The surface of the target that this binder covers centres on a helix with exposed leucine, methionine and valine side chains. Acidic residues sit at one end of that helix, and beside it lie an acid-rich loop and a further helical stretch. The target is an acyl carrier protein from Micromonospora, possibly one domain of a larger chain, and the binder is a nanobody.

Target sequence: MNEIIADLMKVVTDITEGEVQPDPAQTGDDSIRNLGLNSLRMLNFLVTVEDMFGIEWEDDLPESVLGSFEQMARYITEQRDVQYA

Starting nanobody: QVQLQESGGGLVQAGGSLRLSCAASERLFRRAVIGWFRQAPGREREFLAQILGLGGFIYYAESVKDRTTISRDNAKNTVYLEMNNLNADDTGIYFCAALTIDRETYEVGLDYWGQGTQVTVSS

Folding the sequences together gives this model.
């Protein structure tokens, strides 16, 4: 879980070329949404995460999952278990 | 079939408001950033606002952000643009478009456009 969150934060840093550097202590609800990523940066982030972890974002995914590092990491863990089972 | 379709244009009084709709295919709505652009006569297309359907992440052009709202309705795969306090400089053709990411290069593609809807602001 913490390793996945660290990877997610690194992706944010990489795609924003260091302009946005998430606070490692801010991982809960809205921790991603509060970063203020614009829509195109967010799309880049989501596509990068899919490729990095070999997952797919479900069409009916709750929006709270995309706004939180902890919830996103949980979703990634659960999706990887399903896809590699 | 048409992947993006604008509606809601027409004649608007100066000081008034517009509300435009962009109906998108389910695939584009969920997998792309839907953006609004406009083109005034004799000018280049100007970016206004964009929204990612997945999660509702938004970005506005600085020139219009104080009077512009972009929103979505996930059930209808539709993106809306509202703009207030219109003036003659807002006259033009308003387009919705889909911005996509190439999975191999991570470059932005802008290959999906609606046909546009005319907005005319009378003084």
């Amino acid at each position: 879980m913490n390793e996945i969150i660290a990877d997610l934060m690194k992706v944010v840093t990489d795609i924003t070329e260091g302009e946005v550097q998430p606070d490692p202590a801010q991982t809960g609800d809205d921790s991603i949404r509060n970063l203020g990523l614009n829509s195109l940066r967010m799309l880049n982030f989501l596509v990068t995460v899919e490729d990095m972890f070999g997952i797919e974002w479900e069409d009916d995914l709750p929006e709270s999952v995309l706004g939180s590092f902890e919830q996103m990491a949980r979703y990634i863990t659960e999706q990887r278990d399903v896809q590699y089972a | 079939q048409v992947q993006l379709q604008e509606s809601g244009g027409g004649l608007v009084q100066a000081g008034g408001s517009l509300r435009l709709s962009c109906a998108a295919s389910e695939r584009l709505f969920r997998r792309a950033v839907i953006g609004w652009f406009r083109q005034a006569p004799g000018r280049e297309r100007e970016f206004l606002a964009q929204i990612l359907g997945l999660g509702g992440f938004i970005y506005y052009a600085e020139s219009v952000k104080d009077r512009t709202t972009i929103s979505r309705d996930n059930a209808k795969n539709t993106v809306y643009l509202e703009m207030n306090n219109l003036n003659a400089d807002d006259t033009g053709i308003y387009f919705c478009a889909a911005l996509t990411i190439d999975r191999e290069t991570y470059e932005v593609g802008l290959d999906y456009w609606g046909q546009g809807t005319q907005v005319t602001v009378s003084s």

All structures and binding changes here come from computation on predicted interfaces, and none is measured. Residues are numbered sequentially along each chain, with no antibody numbering scheme.

At the start, the binder's CDR1 reaches the target's E50, D59, S39 and L43. CDR2 covers the target's S39, M42, L43, L46, W57 and L66, while CDR3 lies along its L40, L43, V47, T48, E50 and D51. Each variant makes one replacement in the working design, meaning the best design so far, and is compared with it.

For the variant with F to R at position 57, the predicted strength of binding shrinks. In CDR2, the phenylalanine rests against the target's R33, M42 and L66. Arginine keeps M42 and forms a salt bridge with the target's E63, but gives up R33 and L66, and the binder's L54 loses L66 too. The new charge pair apparently cannot repay the loss of the ring's broad, nonpolar contact.

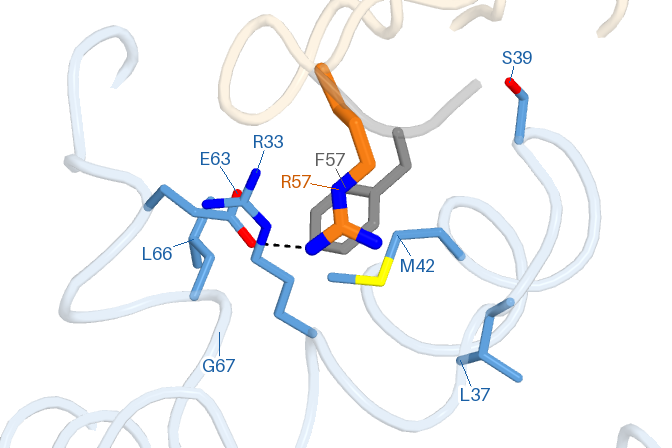
F to R at position 57 near the target's R33, M42, E63 and L66, with the old side chain gray, the new one orange and target residues blue. The close-ups each come from a single predicted structure, whose polar contacts are dashed; some don't hold up in repeat predictions, and the text doesn't count them.

If we introduce I to V at position 51, what we see in the model is roughly steady binding. Both side chains only graze the target's S39, so trimming a methylene group from this CDR2 residue probably matters little. Some contacts shift elsewhere, with no clear net effect, and the working design keeps isoleucine.

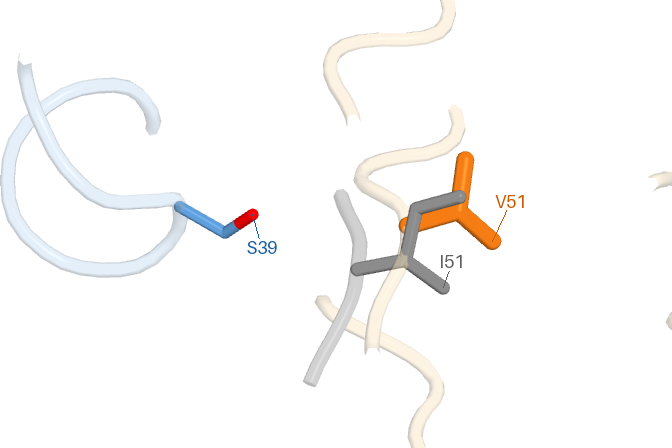
I to V at position 51, with the target's S39.

Were the binder to take on I to R at position 58, the expected result would be a loss of binding. This CDR2 isoleucine just brushes the target's S39. Arginine also comes near the target's E63, but forms no salt bridge. Elsewhere, gains and losses are mixed, including the loss of contact between the binder's L54 and the target's L66, so the contacts offer no clear explanation.

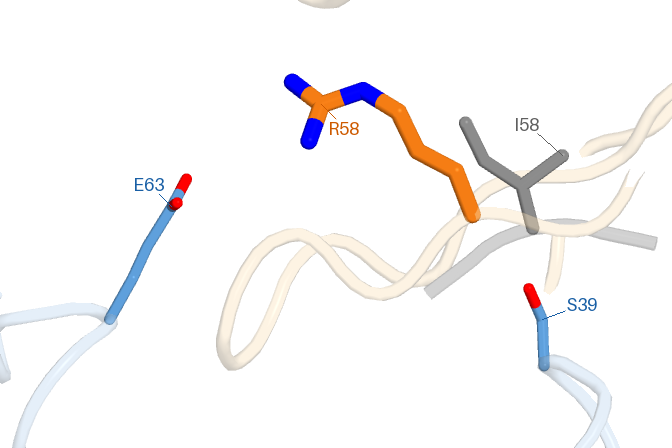
I to R at position 58, with the target's S39 and E63.

The computed verdict on R to N at position 31 is reduced binding. From CDR1, arginine makes a salt bridge with the target's E50. Asparagine is shorter and neutral, and holds no lasting contact with the target. No other contact changes, which suggests that reaching this acidic residue is worth something.

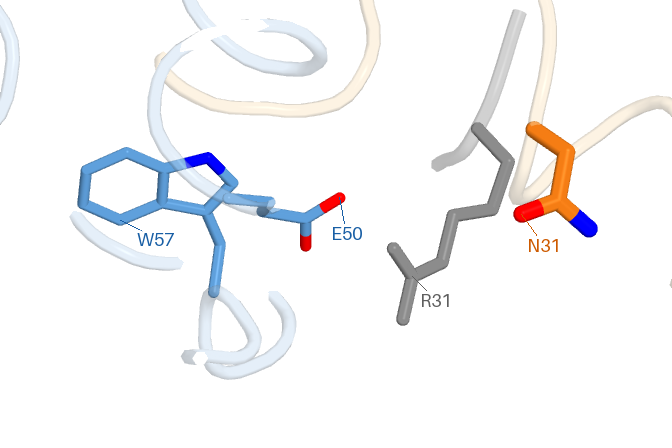
R to N at position 31, with the target's E50 and W57.

We score F to M at position 57, and the prediction is a loss. Methionine retains the target's M42 but not R33 or L66, and the binder's G55 loses its backbone hydrogen bond to the target's R33. Being nonpolar seems insufficient here: a flexible chain does not cover the surface that a flat ring does.

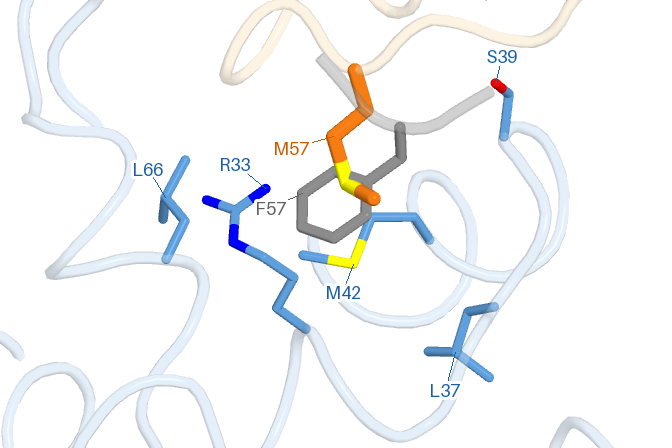
F to M at position 57, with the target's R33, M42 and L66.

Changing R to D at position 31 may, by the model's estimate, render the binder less potent at binding the target. The salt bridge with the target's E50 is no longer possible, and the model cannot settle on a reliable arrangement of the complex. Repulsion between aspartate and this acidic region is plausible, though there are no dependable contacts to check it against.

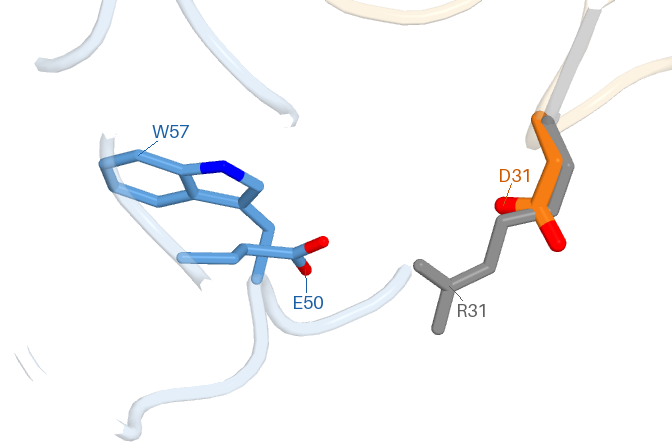
R to D at position 31, with the target's E50 and W57.

For the variant with F to D at position 57, the predicted strength of binding shrinks sharply. Again the binder's placement is too uncertain to read. We can infer that a small, charged side chain is a poor substitute for a ring lying against the target's M42 and L66, particularly with the target's E63 nearby.

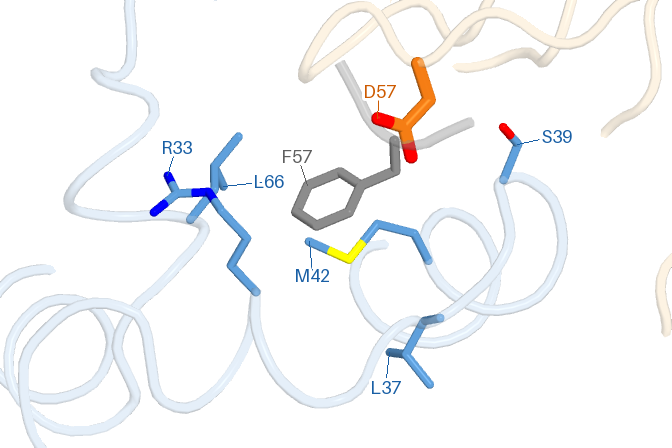
F to D at position 57, with the target's R33, M42 and L66.

If we introduce R to M at position 30, the model shows tighter binding. This CDR1 arginine lies against the target's D59 and hydrogen-bonds to its backbone. Methionine keeps the contact without the hydrogen bond. Meanwhile the binder's R31 gains a salt bridge with D59, its V33 reaches the target's L40, and its Q50 hydrogen-bonds to the backbone of the target's S39. Removing a positive charge beside an acid looks unpromising, but the benefit may come from how the neighbours settle. M30 enters the working design.

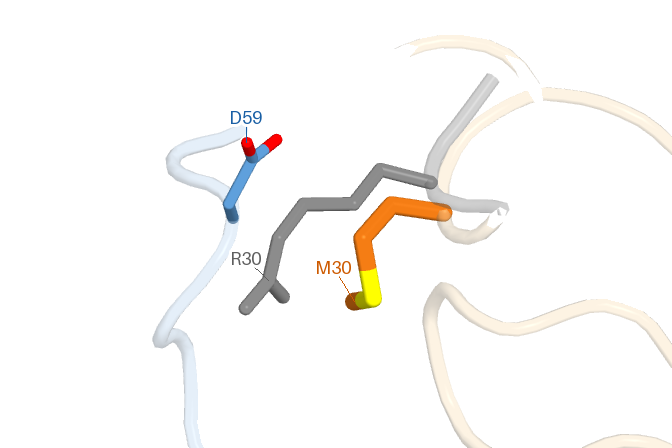
R to M at position 30, with the target's D59.

Were the binder to take on R to Y at position 31, the predicted result would be little change in binding. In the working design, arginine forms salt bridges with the target's E50 and D59 and a hydrogen bond to the backbone of its W57. Tyrosine instead lies against the target's V47 and E50 and hydrogen-bonds to E50. A positive charge thus appears dispensable if the side chain is long enough to engage E50 another way. Arginine stays.

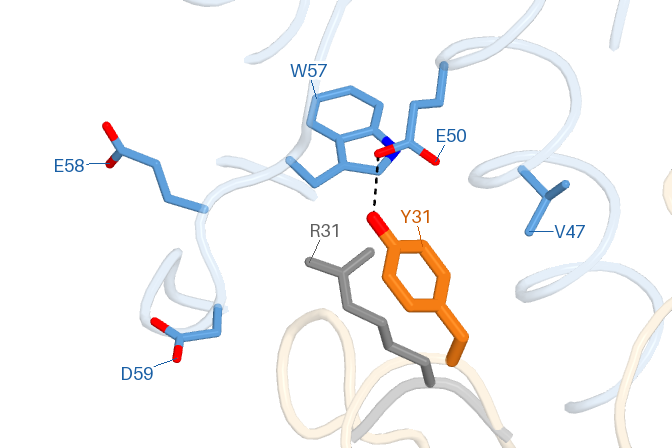
R to Y at position 31, with the target's V47, E50, W57 and D59.

The computed verdict on R to T at position 31 is greatly reduced binding. Threonine loses the links to the target's E50, D59 and W57, and only skims its L43. The salt bridge from the binder's framework R72 to the target's E63 also disappears. Threonine has a hydroxyl, as tyrosine does, so the difference is probably reach, which asparagine and aspartate also lack.

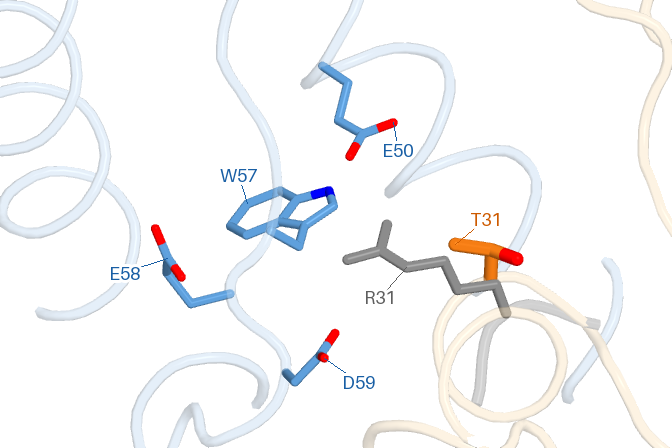
R to T at position 31, with the target's E50, W57 and D59.

We score F to M at position 57 again, now with M30 present, and the prediction is a loss. Methionine once more holds only the target's M42. Gone are the contacts with the target's R33 and L66 and a hydrogen bond from this residue's backbone to the target's S39. Seeing the same result in both backgrounds strengthens the case for the ring.

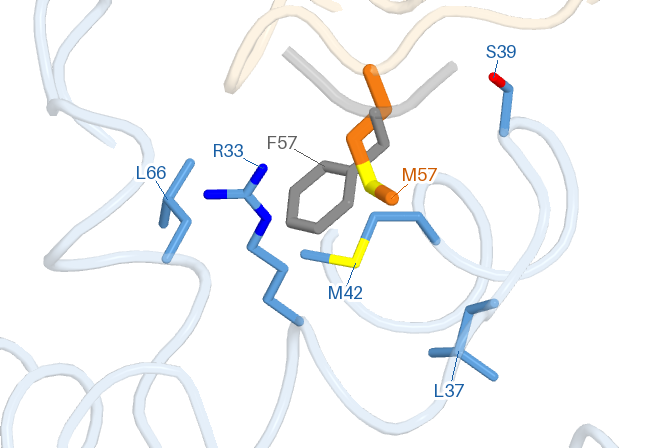
F to M at position 57 in the M30 background, with the target's R33, M42 and L66.

Changing L to I at position 52 may, by the model's estimate, render the binder more potent at binding the target. In the working design, this CDR2 leucine contacts the target's M42 and L43, and isoleucine adds S39. The loop also shifts its contacts from the target's R33 to E63: the binder's G55 makes a backbone-to-backbone hydrogen bond with E63, and its F57 rests against that residue. Since the two side chains are isomers, the gain probably reflects shape, with branching nearer the backbone fitting this helix better. I52 joins M30 in the working design.

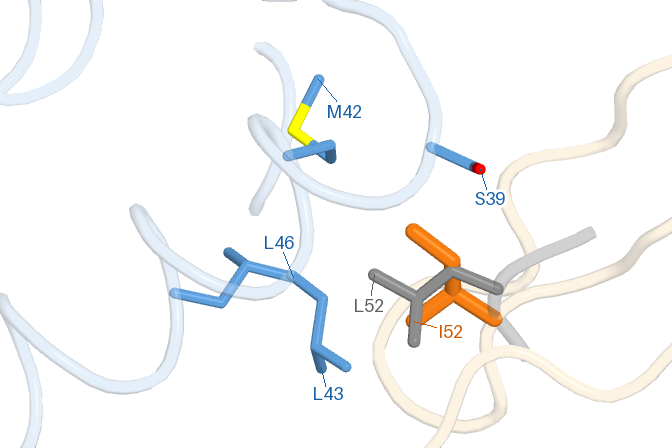
L to I at position 52, with the target's S39, M42, L43 and L46.

For the variant with I to N at position 52, the predicted strength of binding drops steeply. Asparagine hydrogen-bonds to the backbone of the target's S39 but loses M42 and L43. A polar amide is likely a poor partner for these greasy side chains, and neither its hydrogen bond nor a new salt bridge from the binder's R27 to the target's D59 makes up the difference.

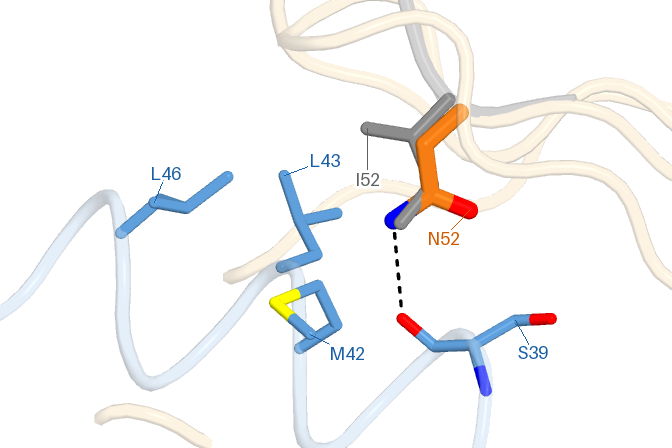
I to N at position 52, with the target's S39, M42, L43 and L46.

If we introduce I to K at position 58, what we see is tighter predicted binding. Neither residue keeps a regular contact with the target, and the only change elsewhere is that the binder's Y106 loses the target's V47. The contacts do not explain the gain. General attraction to an acidic target is tempting, but arginine here scored worse in an earlier background, so charge alone is not an adequate account. K58 is carried forward with M30 and I52.

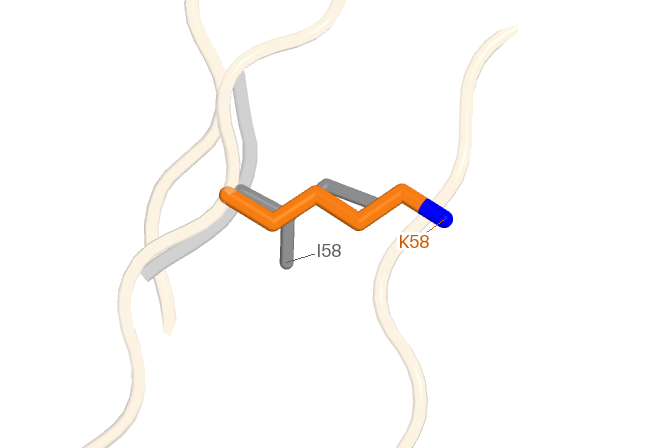
I to K at position 58, with no target residue close enough to be drawn.

Were the binder to take on V to T at position 33, the expected result would be essentially no change in binding. This CDR1 valine contacts the target's S39 and L43, and threonine keeps both and adds L40. The two have nearly the same shape, and the site seems to tolerate a hydroxyl in place of a methyl. The working design keeps valine.

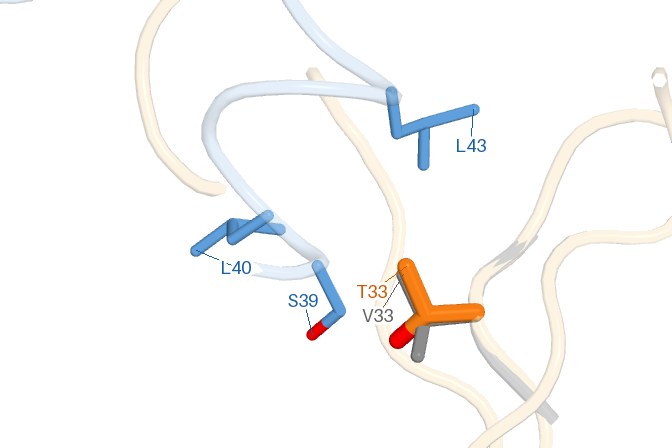
V to T at position 33, with the target's S39, L40 and L43.

The computed verdict on I to T at position 52 is much reduced binding. Threonine retains the target's S39 but loses M42 and L43, and the binder's G55 loses its backbone hydrogen bond with the target's E63. Contacts gained elsewhere do not compensate. Threonine branches as isoleucine does, so branching apparently helps only when enough nonpolar bulk comes with it.

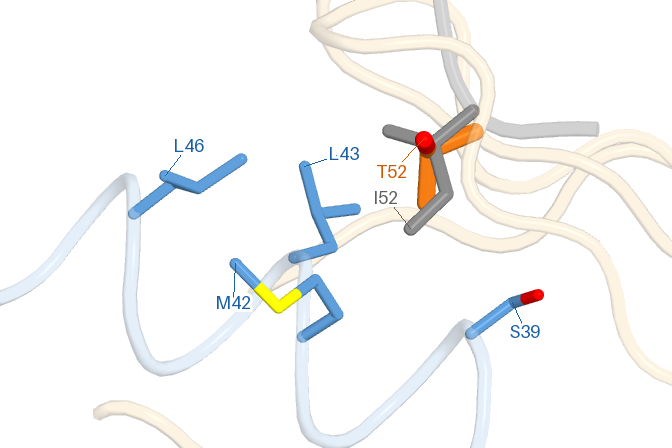
I to T at position 52, with the target's S39, M42, L43 and L46.

The best design overall carries R to M at position 30, L to I at position 52 and I to K at position 58. It is predicted to bind far better than the starting nanobody, and its interface is modelled with confidence.

Final nanobody: QVQLQESGGGLVQAGGSLRLSCAASERLFMRAVIGWFRQAPGREREFLAQIIGLGGFKYYAESVKDRTTISRDNAKNTVYLEMNNLNADDTGIYFCAALTIDRETYEVGLDYWGQGTQVTVSS

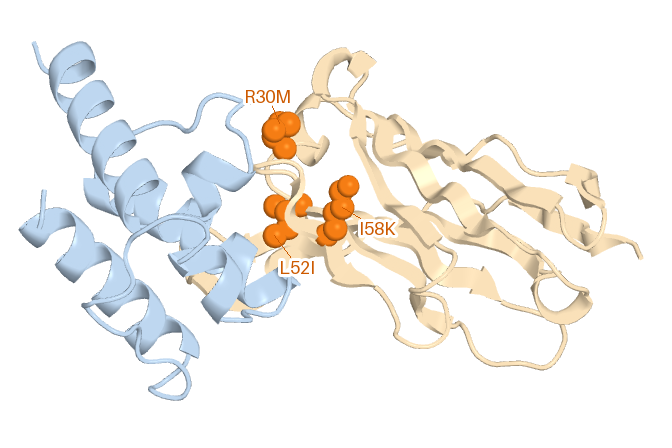
The whole final complex, with the target pale blue, the binder pale orange and the side chains that differ from the start as orange spheres.

Against this target, the predictions favor nonpolar cover for the central helix and long side chains for its acidic edge. Binder position 52 does best with isoleucine against the target's S39, M42 and L43. Position 57 does best with the phenylalanine ring, which ends up against the target's M42, E63, L66 and G67. Position 31 needs to reach the target's E50, as arginine and tyrosine do. Methionine is preferred to arginine at position 30, and lysine is favored at 58 for reasons the contacts leave open. Positions 33 and 51 tolerate the conservative replacements tried.

The binder's L54, Y59, I101, R103, Y106 and V108 also form part of the interface, with R103 pairing with the target's E50 and D51, but they are never varied, so their preferences remain untested. The predictions argue against short side chains at 31, small polar ones at 52, arginine at 58, and trading the ring at 57 for a flexible or charged side chain. At both 52 and 57, a new hydrogen bond or salt bridge is not predicted to repay lost nonpolar contact.